# Recognition of TfoX by a nanobody

A lone phenylalanine, set in a helix, is the only aromatic residue at this site on the competence protein TfoX from Pararhodobacter marinus. The rest of the site mixes nonpolar and small polar side chains with aspartates and glutamates. The binder is a 114-residue nanobody.

Target sequence: MASSAETVAFMREQLSGAGMVEAKRMFGEWGLYLDGKFIGVICDDTLYLKDLPGARAAFPEAETAPPYPGAKPALVASPLLDEPERLCRVARAVWDDLPVPRPKTPRKKP

Starting nanobody: QVQLQESGGGLVQAGGSLRLSCAASGSISSFNSLGWYRQAPGKQREFVAISYKDLGFYAGSVKGRFTISRDNAKNTVYLQMNSLEPEDTAVYYCNVRRGNDKYWGQGTQVTVSA

Predicted complex (target, then binder):
Amino acid sequence: MASSAETVAFMREQLSGAGMVEAKRMFGEWGLYLDGKFIGVICDDTLYLKDLPGARAAFPEAETAPPYPGAKPALVASPLLDEPERLCRVARAVWDDLPVPRPKTPRKKP
Amino acid sequence: QVQLQESGGGLVQAGGSLRLSCAASGSISSFNSLGWYRQAPGKQREFVAISYKDLGFYAGSVKGRFTISRDNAKNTVYLQMNSLEPEDTAVYYCNVRRGNDKYWGQGTQVTVSA
């Protein structure tokens, strides 16, 4: 259930039009963040976005599947990887339905 | 302008294999991504596979059974389809993307009988 660094880089590239995309490694998977919000995961070379009302409306034909055993089902977004404009709209729709991220604790200040 | 032509479709029994080919009129090494989609009667066109450089990405329903590949010297994209099921019956389309431009082939029919 691991995803390669090359896979993650491609997915970030296709999502780059949506905003600042970060992928953070998490034991055999990657947490995916857009402008500070956790919007999905990358597992087993597959892109998953949170199944929220806006994203479902923007991608109504989406397959829904758990990213790993026991996880809540998410939208399988890999079909949109060669449609970056639509992929970005779906990712933004997830973002719009999430609460505002909490400010990060300052690392250090002079 | 890029022209794409699929071939290799046909009738096959469940459990069988086919290899689809997609010949391009220009160099495929210049494209950002290469892919395969399919459309069954009465359904929307659905994603099957994408190749980015040497990476392949697959729909869950075909993962482990299908392999996308390319031969840059022949300007050809392939889809090796193993362990075919009746649910794989569809018209299969290849596509390529260069920048914001996306090009599609005409499609090739794959029919998998029980």

All structures and binding effects here come from computer modelling, not measurement. Numbering is sequential along each chain and follows no antibody scheme. Substitutions are always in the nanobody, and each candidate is built on the running best and compared with it. The first running best is the starting design, which the model cannot place reliably on the target.

## 1. K102R

Exchanging lysine for arginine in CDR3 comes out ahead in the prediction. The nanobody now settles into a defined pose, with Arg102 forming salt bridges to the target's loop residues Asp82 and Glu83. Both side chains are positive, so the gain probably reflects arginine's broad guanidinium group, which can span neighbouring carboxylates. This candidate becomes the running best.

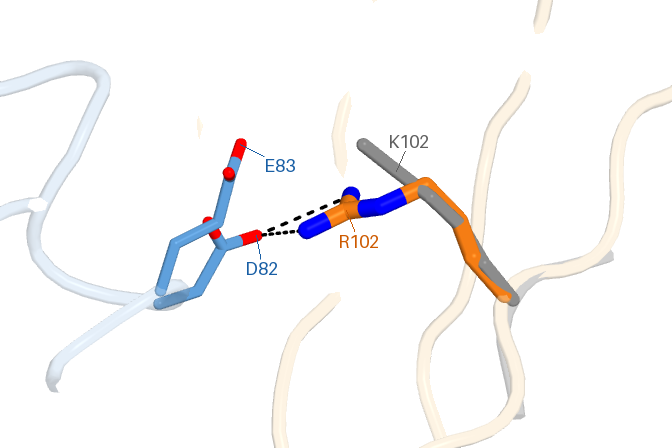
K102R beside target Asp82 and Glu83, with the old binder laid onto the new pose and, as in all close-ups, the old side chain gray, the new orange and the target blue. Here and below, any dashes link polar atoms that lie close in one sampled model; the discussion ignores those that don't recur across predictions.

## 2. F57H

With F57H in CDR2, the modelled interface deteriorates. Phe57 rests against the target's Phe10, Met11 and Leu81, whereas the histidine variant has no dependable pose. A smaller, more polar ring seems ill suited to this hydrophobic patch, and Phe57 stays.

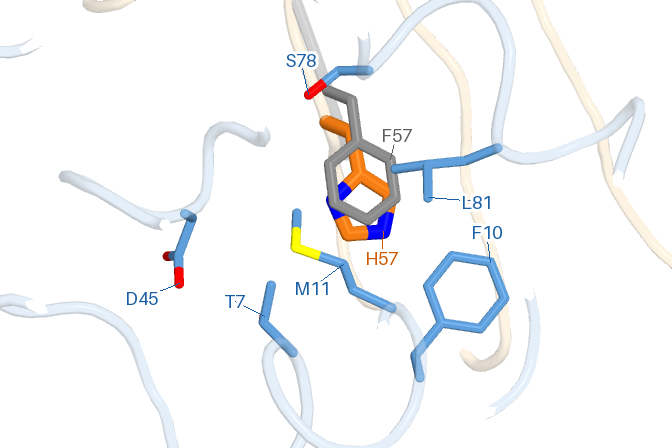
F57H with target Thr7, Phe10, Met11, Asp45, Ser78 and Leu81.

## 3. I50E

The CDR2 substitution I50E is predicted to destabilize the complex severely. Ile50 lies against the target's Asp82, so glutamate would bring like charges together. That repulsion may explain why the pose becomes uncertain, and the substitution is dropped.

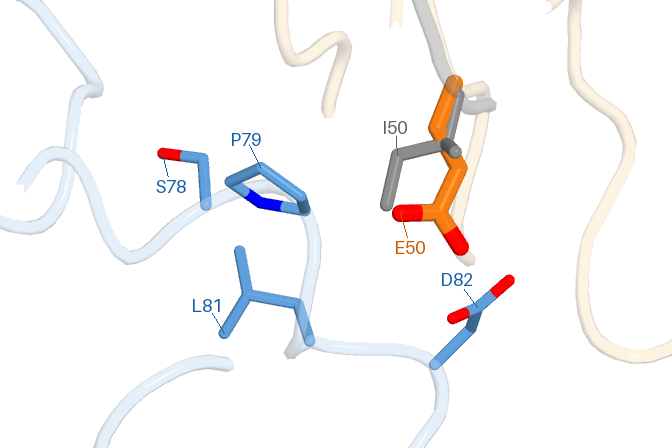
I50E laid onto the earlier pose, near target Ser78, Pro79, Leu81 and Asp82.

## 4. Y52R, L55Y, F57M and R102K

This candidate comes out far behind in the prediction and is discarded. In the running best, CDR2 residues Tyr52, Leu55 and Phe57 all touch the target's Phe10, while Arg102 pairs with the acidic loop. Altering both regions leaves no reliable pose, and no single substitution can be blamed.

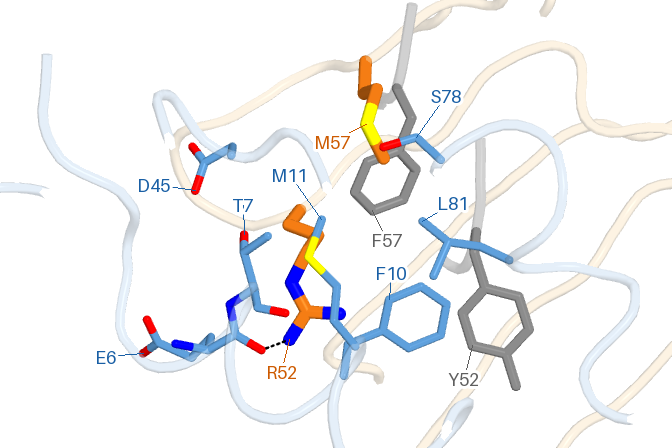
F57M and Y52R with target Glu6, Thr7, Phe10, Met11, Asp45, Ser78 and Leu81.

## 5. R102H

Histidine at position 102 makes the modelled interface deteriorate sharply. Shorter than arginine and mostly neutral, it is unlikely to reproduce the salt bridges to the target's Asp82 and Glu83. The pose is no longer well defined, and Arg102 remains.

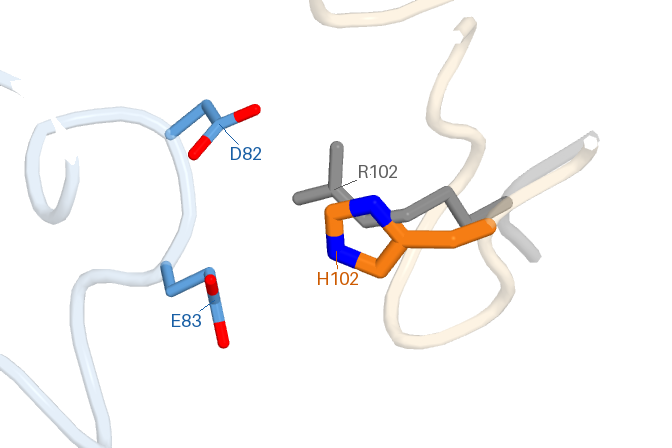
R102H with target Asp82 and Glu83.

## 6. S33I

S33I, in CDR1, leaves the prediction essentially level. Ser33 both touches and hydrogen-bonds to the target's Asp82, while isoleucine keeps only the packing. The bond appears dispensable, or is offset by the larger side chain. The running best retains serine.

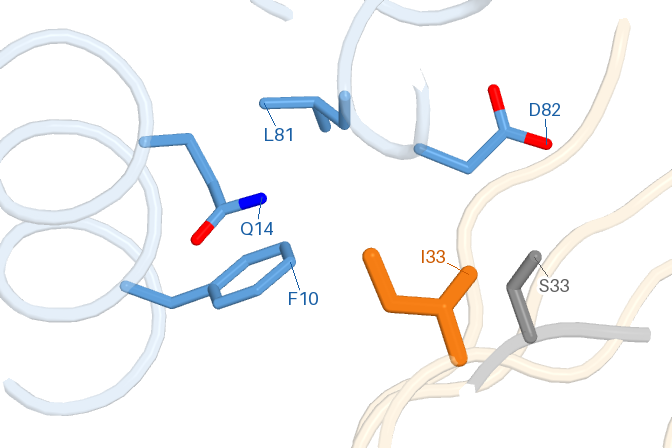
S33I with target Phe10, Gln14, Leu81 and Asp82.

## 7. R102F

Phenylalanine in place of Arg102 is predicted to destabilize the complex greatly. Its ring offers neither charge nor hydrogen-bond donors to the target's Asp82 and Glu83, which plausibly accounts for the loss of a clear pose. It is not kept.

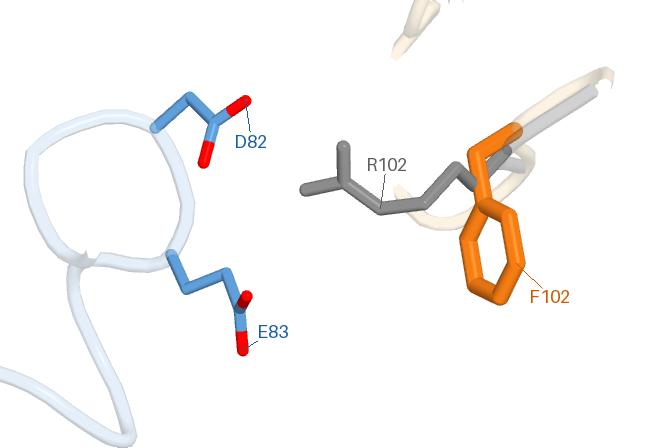
R102F laid onto the earlier pose, beside target Asp82 and Glu83.

## 8. S33D, Y52F, A59G and R97Y

Under these substitutions the modelled interface deteriorates badly, and the running best stands. Beforehand, Ser33 and CDR3's Arg97 hydrogen-bond to the target's Asp82, the latter through its backbone. Tyr52 meets target Phe10, and Ala59 in CDR2 only grazes target Glu63. The variant cannot be placed with confidence. Adding an acid and removing a base near Asp82 is a plausible cause, though neither change is isolated.

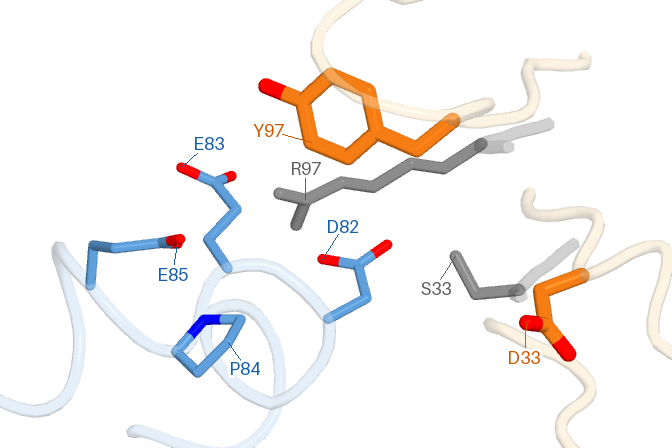
R97Y and S33D laid onto the earlier pose, near target Asp82, Glu83, Pro84 and Glu85.

## 9. L55H

The modelled interface improves with L55H. Like leucine, histidine lies against the target's helical Glu6 and Phe10, and elsewhere the nanobody's Ile50 gains contact with target Pro79. A polar ring may suit a spot between an acid and an aromatic, but the unchanged partners leave the reason unclear. His55 joins the running best.

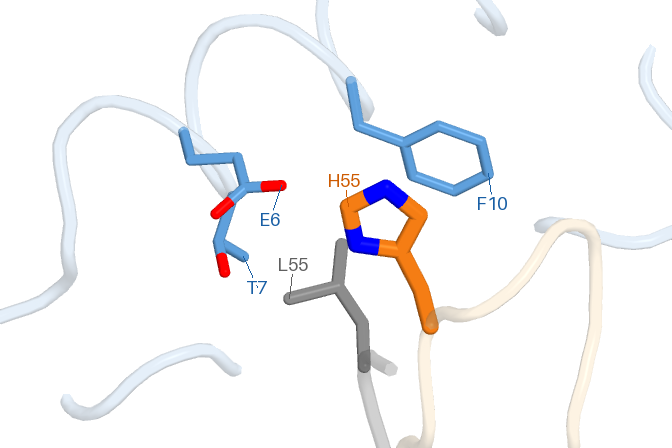
L55H with target Glu6, Thr7 and Phe10.

## 10. I50L

I50L is predicted to stabilize the complex. Leucine preserves the contacts with the target's Pro79 and Asp82, and the nanobody's Tyr52 now also reaches target Leu81. Since the side chains are isomers, shape is the likely reason: leucine branches farther from the backbone. Leu50 is carried forward.

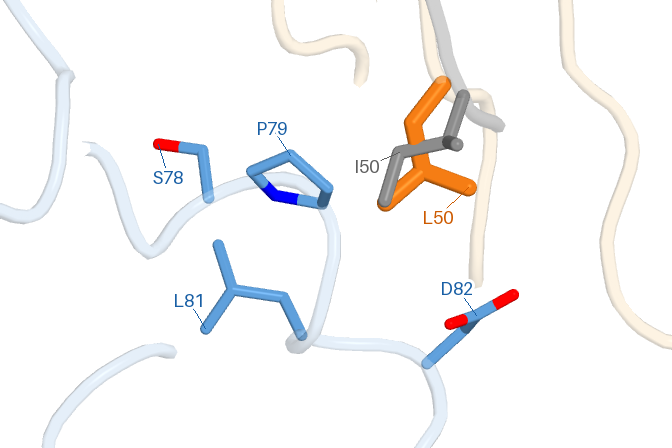
I50L with target Ser78, Pro79, Leu81 and Asp82.

## 11. I28L, Y52A, H55L and D101T

Together these come out ahead in the prediction and form the new running best. Tyr52 touches the target's Phe10, Leu81 and Asp82, but alanine keeps only Phe10. The restored Leu55 still meets target Glu6 and Phe10, and Leu50 loses target Pro79. Positions 28 in CDR1 and 101 in CDR3 make no persistent contact before or after.

The contacts do not explain the gain. Removing Asp101 might ease repulsion from an acidic target, but the credit belongs to the whole set.

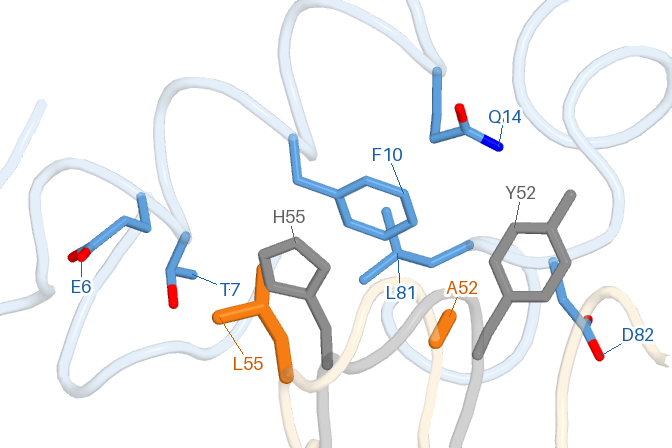
H55L and Y52A with target Glu6, Thr7, Phe10, Gln14, Leu81 and Asp82.

## 12. L50V

Shortening Leu50 to valine comes out behind in the prediction. Valine still touches the target's Asp82. Elsewhere Phe57 gains target Thr7, and Arg97 forms a salt bridge with target Glu85, so added contacts need not mean a better design. Valine, branched near the backbone like isoleucine, may fill the space less well. Leucine stays.

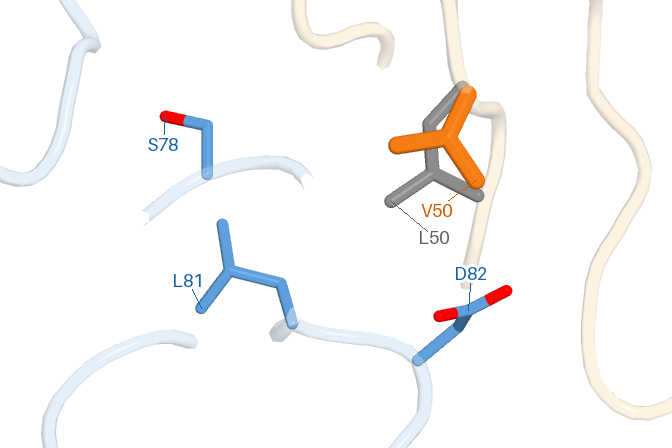
L50V with target Ser78, Leu81 and Asp82.

## 13. R97M

The modelled interface holds roughly steady with R97M. Methionine gives up the hydrogen bond to the backbone of target Asp82 but still lies against Glu83. A long, flexible side chain seems sufficient here, even without charge. With no clear gain, Arg97 is retained.

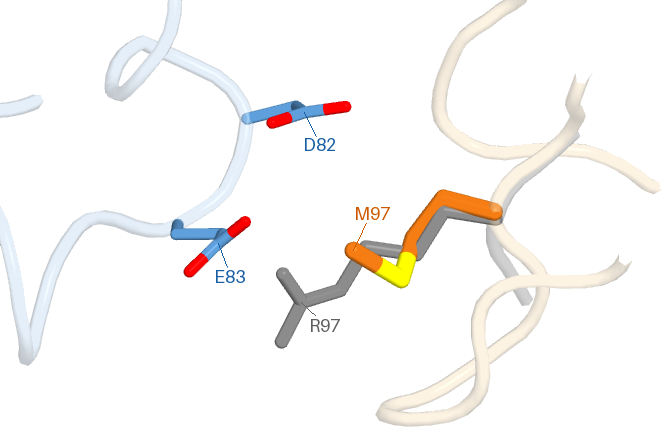
R97M with target Asp82 and Glu83.

## 14. R102L

R102L is predicted to destabilize the complex. The salt bridges from position 102 to the target's Asp82 and Glu83 disappear, and leucine makes no lasting contact. The pose survives, with Arg97 now forming a salt bridge to Asp82, perhaps as partial compensation. The running best keeps Arg102.

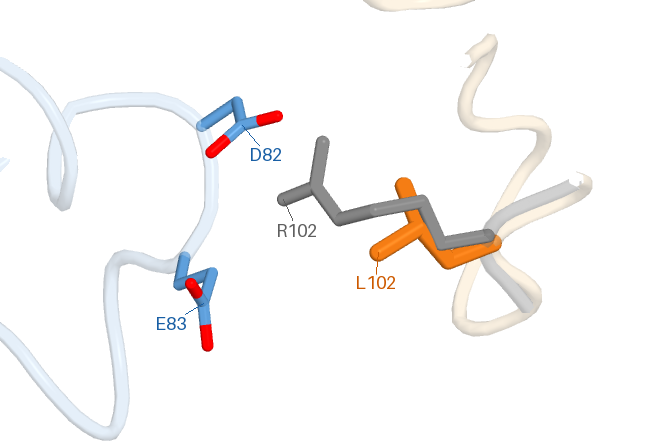
R102L with target Asp82 and Glu83.

## 15. S33T, L50I, R97K and R102F

The prediction puts this combination far behind, and it is set aside. Thr33 touches the target's Asp82 without serine's hydrogen bond, and position 50 shifts from Asp82 to target Leu81. Lys97 keeps the backbone bond to Asp82 but loses Glu83. Phe102 merely rests against the acids that arginine bridged. Earlier single substitutions make positions 102 and 50 the likeliest suspects.

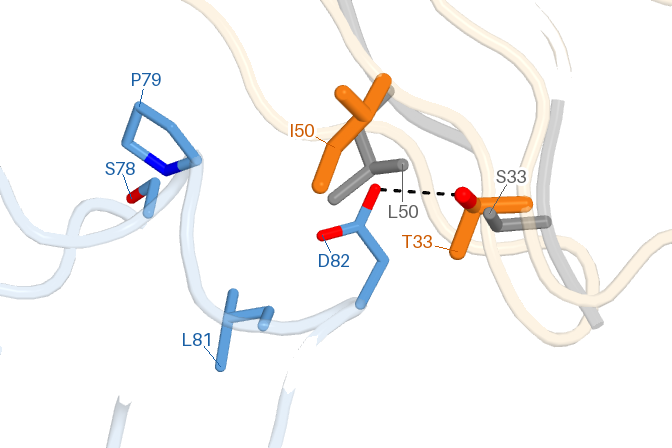
L50I and S33T with target Ser78, Pro79, Leu81 and Asp82.

## 16. K53Y

When tyrosine replaces Lys53 in CDR2, the modelled interface deteriorates. Lysine lies along the target's Phe10 and ends in a salt bridge with Glu13 on the same helix. Tyrosine preserves only the packing, which suggests that the charge pair matters. Lys53 remains.

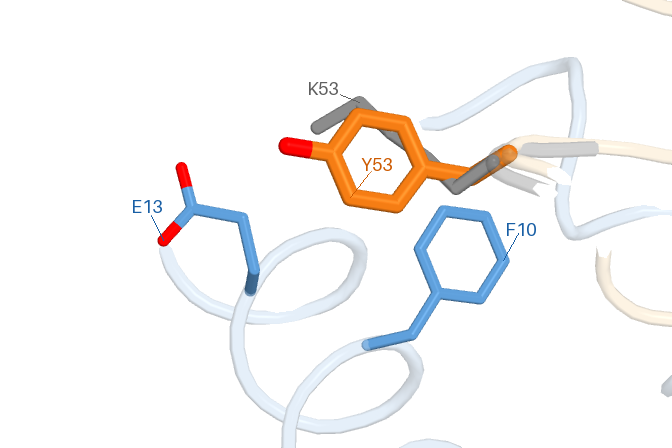
K53Y with target Phe10 and Glu13.

## 17. S33I, K53R, L55G and R97K

These substitutions are predicted to destabilize the complex markedly, and none is adopted. The original residues engage both the target's acidic loop (Ser33, Arg97) and its Phe10 helix (Lys53, Leu55), but the variant finds no convincing pose. Glycine removes the side chain that covers target Glu6 and Phe10 and may loosen CDR2, although its share cannot be separated.

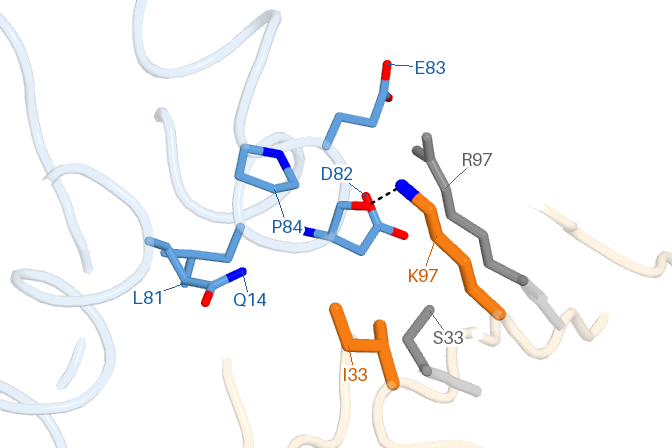
R97K and S33I with target Gln14, Leu81, Asp82, Glu83 and Pro84.

## 18. F57W

F57W comes out about even in the prediction. Tryptophan keeps the contacts with the target's Phe10, Met11 and Leu81, adds Ser78, and hydrogen-bonds to the backbone of Asp45. Leu50 also regains target Pro79. The patch evidently accepts a larger ring, but the contacts do not show why no advantage follows. Phe57 is kept.

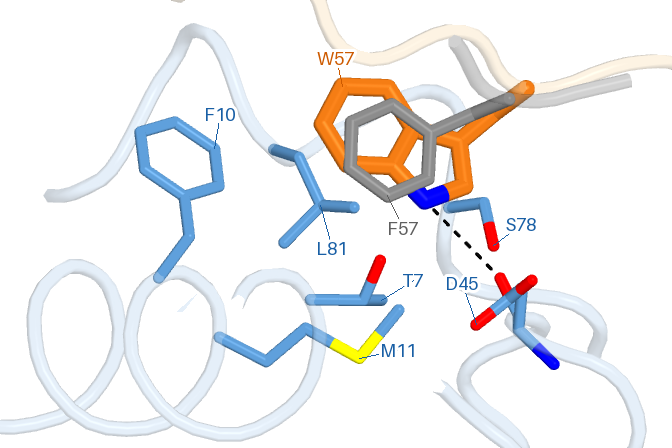
F57W with target Thr7, Phe10, Met11, Asp45, Ser78 and Leu81.

## The resulting design

Candidate 11 is the overall best. It differs from the start by I28L, I50L, Y52A, D101T and K102R, comes out far ahead of it in the prediction, and has a confidently modelled interface.

Final nanobody: QVQLQESGGGLVQAGGSLRLSCAASGSLSSFNSLGWYRQAPGKQREFVALSAKDLGFYAGSVKGRFTISRDNAKNTVYLQMNSLEPEDTAVYYCNVRRGNTRYWGQGTQVTVSA

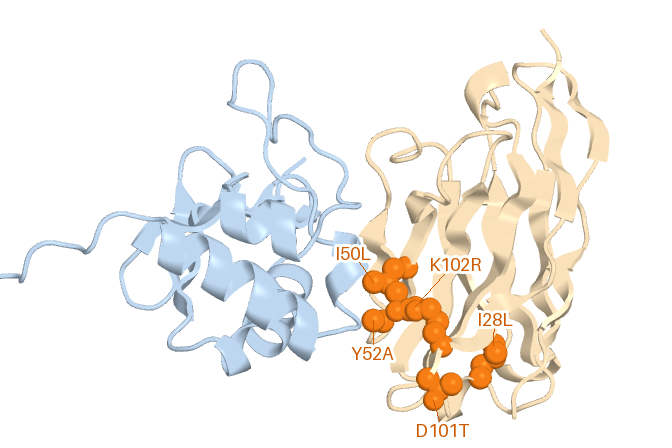
The final complex, with the target pale blue, the nanobody pale orange and the side chains that differ from the start as orange spheres.

## What the target asks of a binder

At the target's Asp82 and Glu83, the predictions favor arginine at nanobody position 102, ahead of even lysine. Beside Asp82 they prefer leucine at 50 to isoleucine or valine. Positions 33 and 97 are more forgiving, accepting isoleucine and methionine respectively.

Around the target's Phe10, they favor a large hydrophobic ring at 57, either phenylalanine or tryptophan, and lysine at 53 to reach Glu13. Leucine or histidine serves at 55, and alanine suffices at 52 in the final combination. The framework also contributes contacts, untested by substitution: Phe47 rests on target Pro79, while Lys63 forms a salt bridge with target Asp44 and hydrogen-bonds to its backbone and to Thr46.

The predictions argue against an acid at 50, a small polar ring at 57, and giving up the salt bridges made by Lys53 and, above all, Arg102.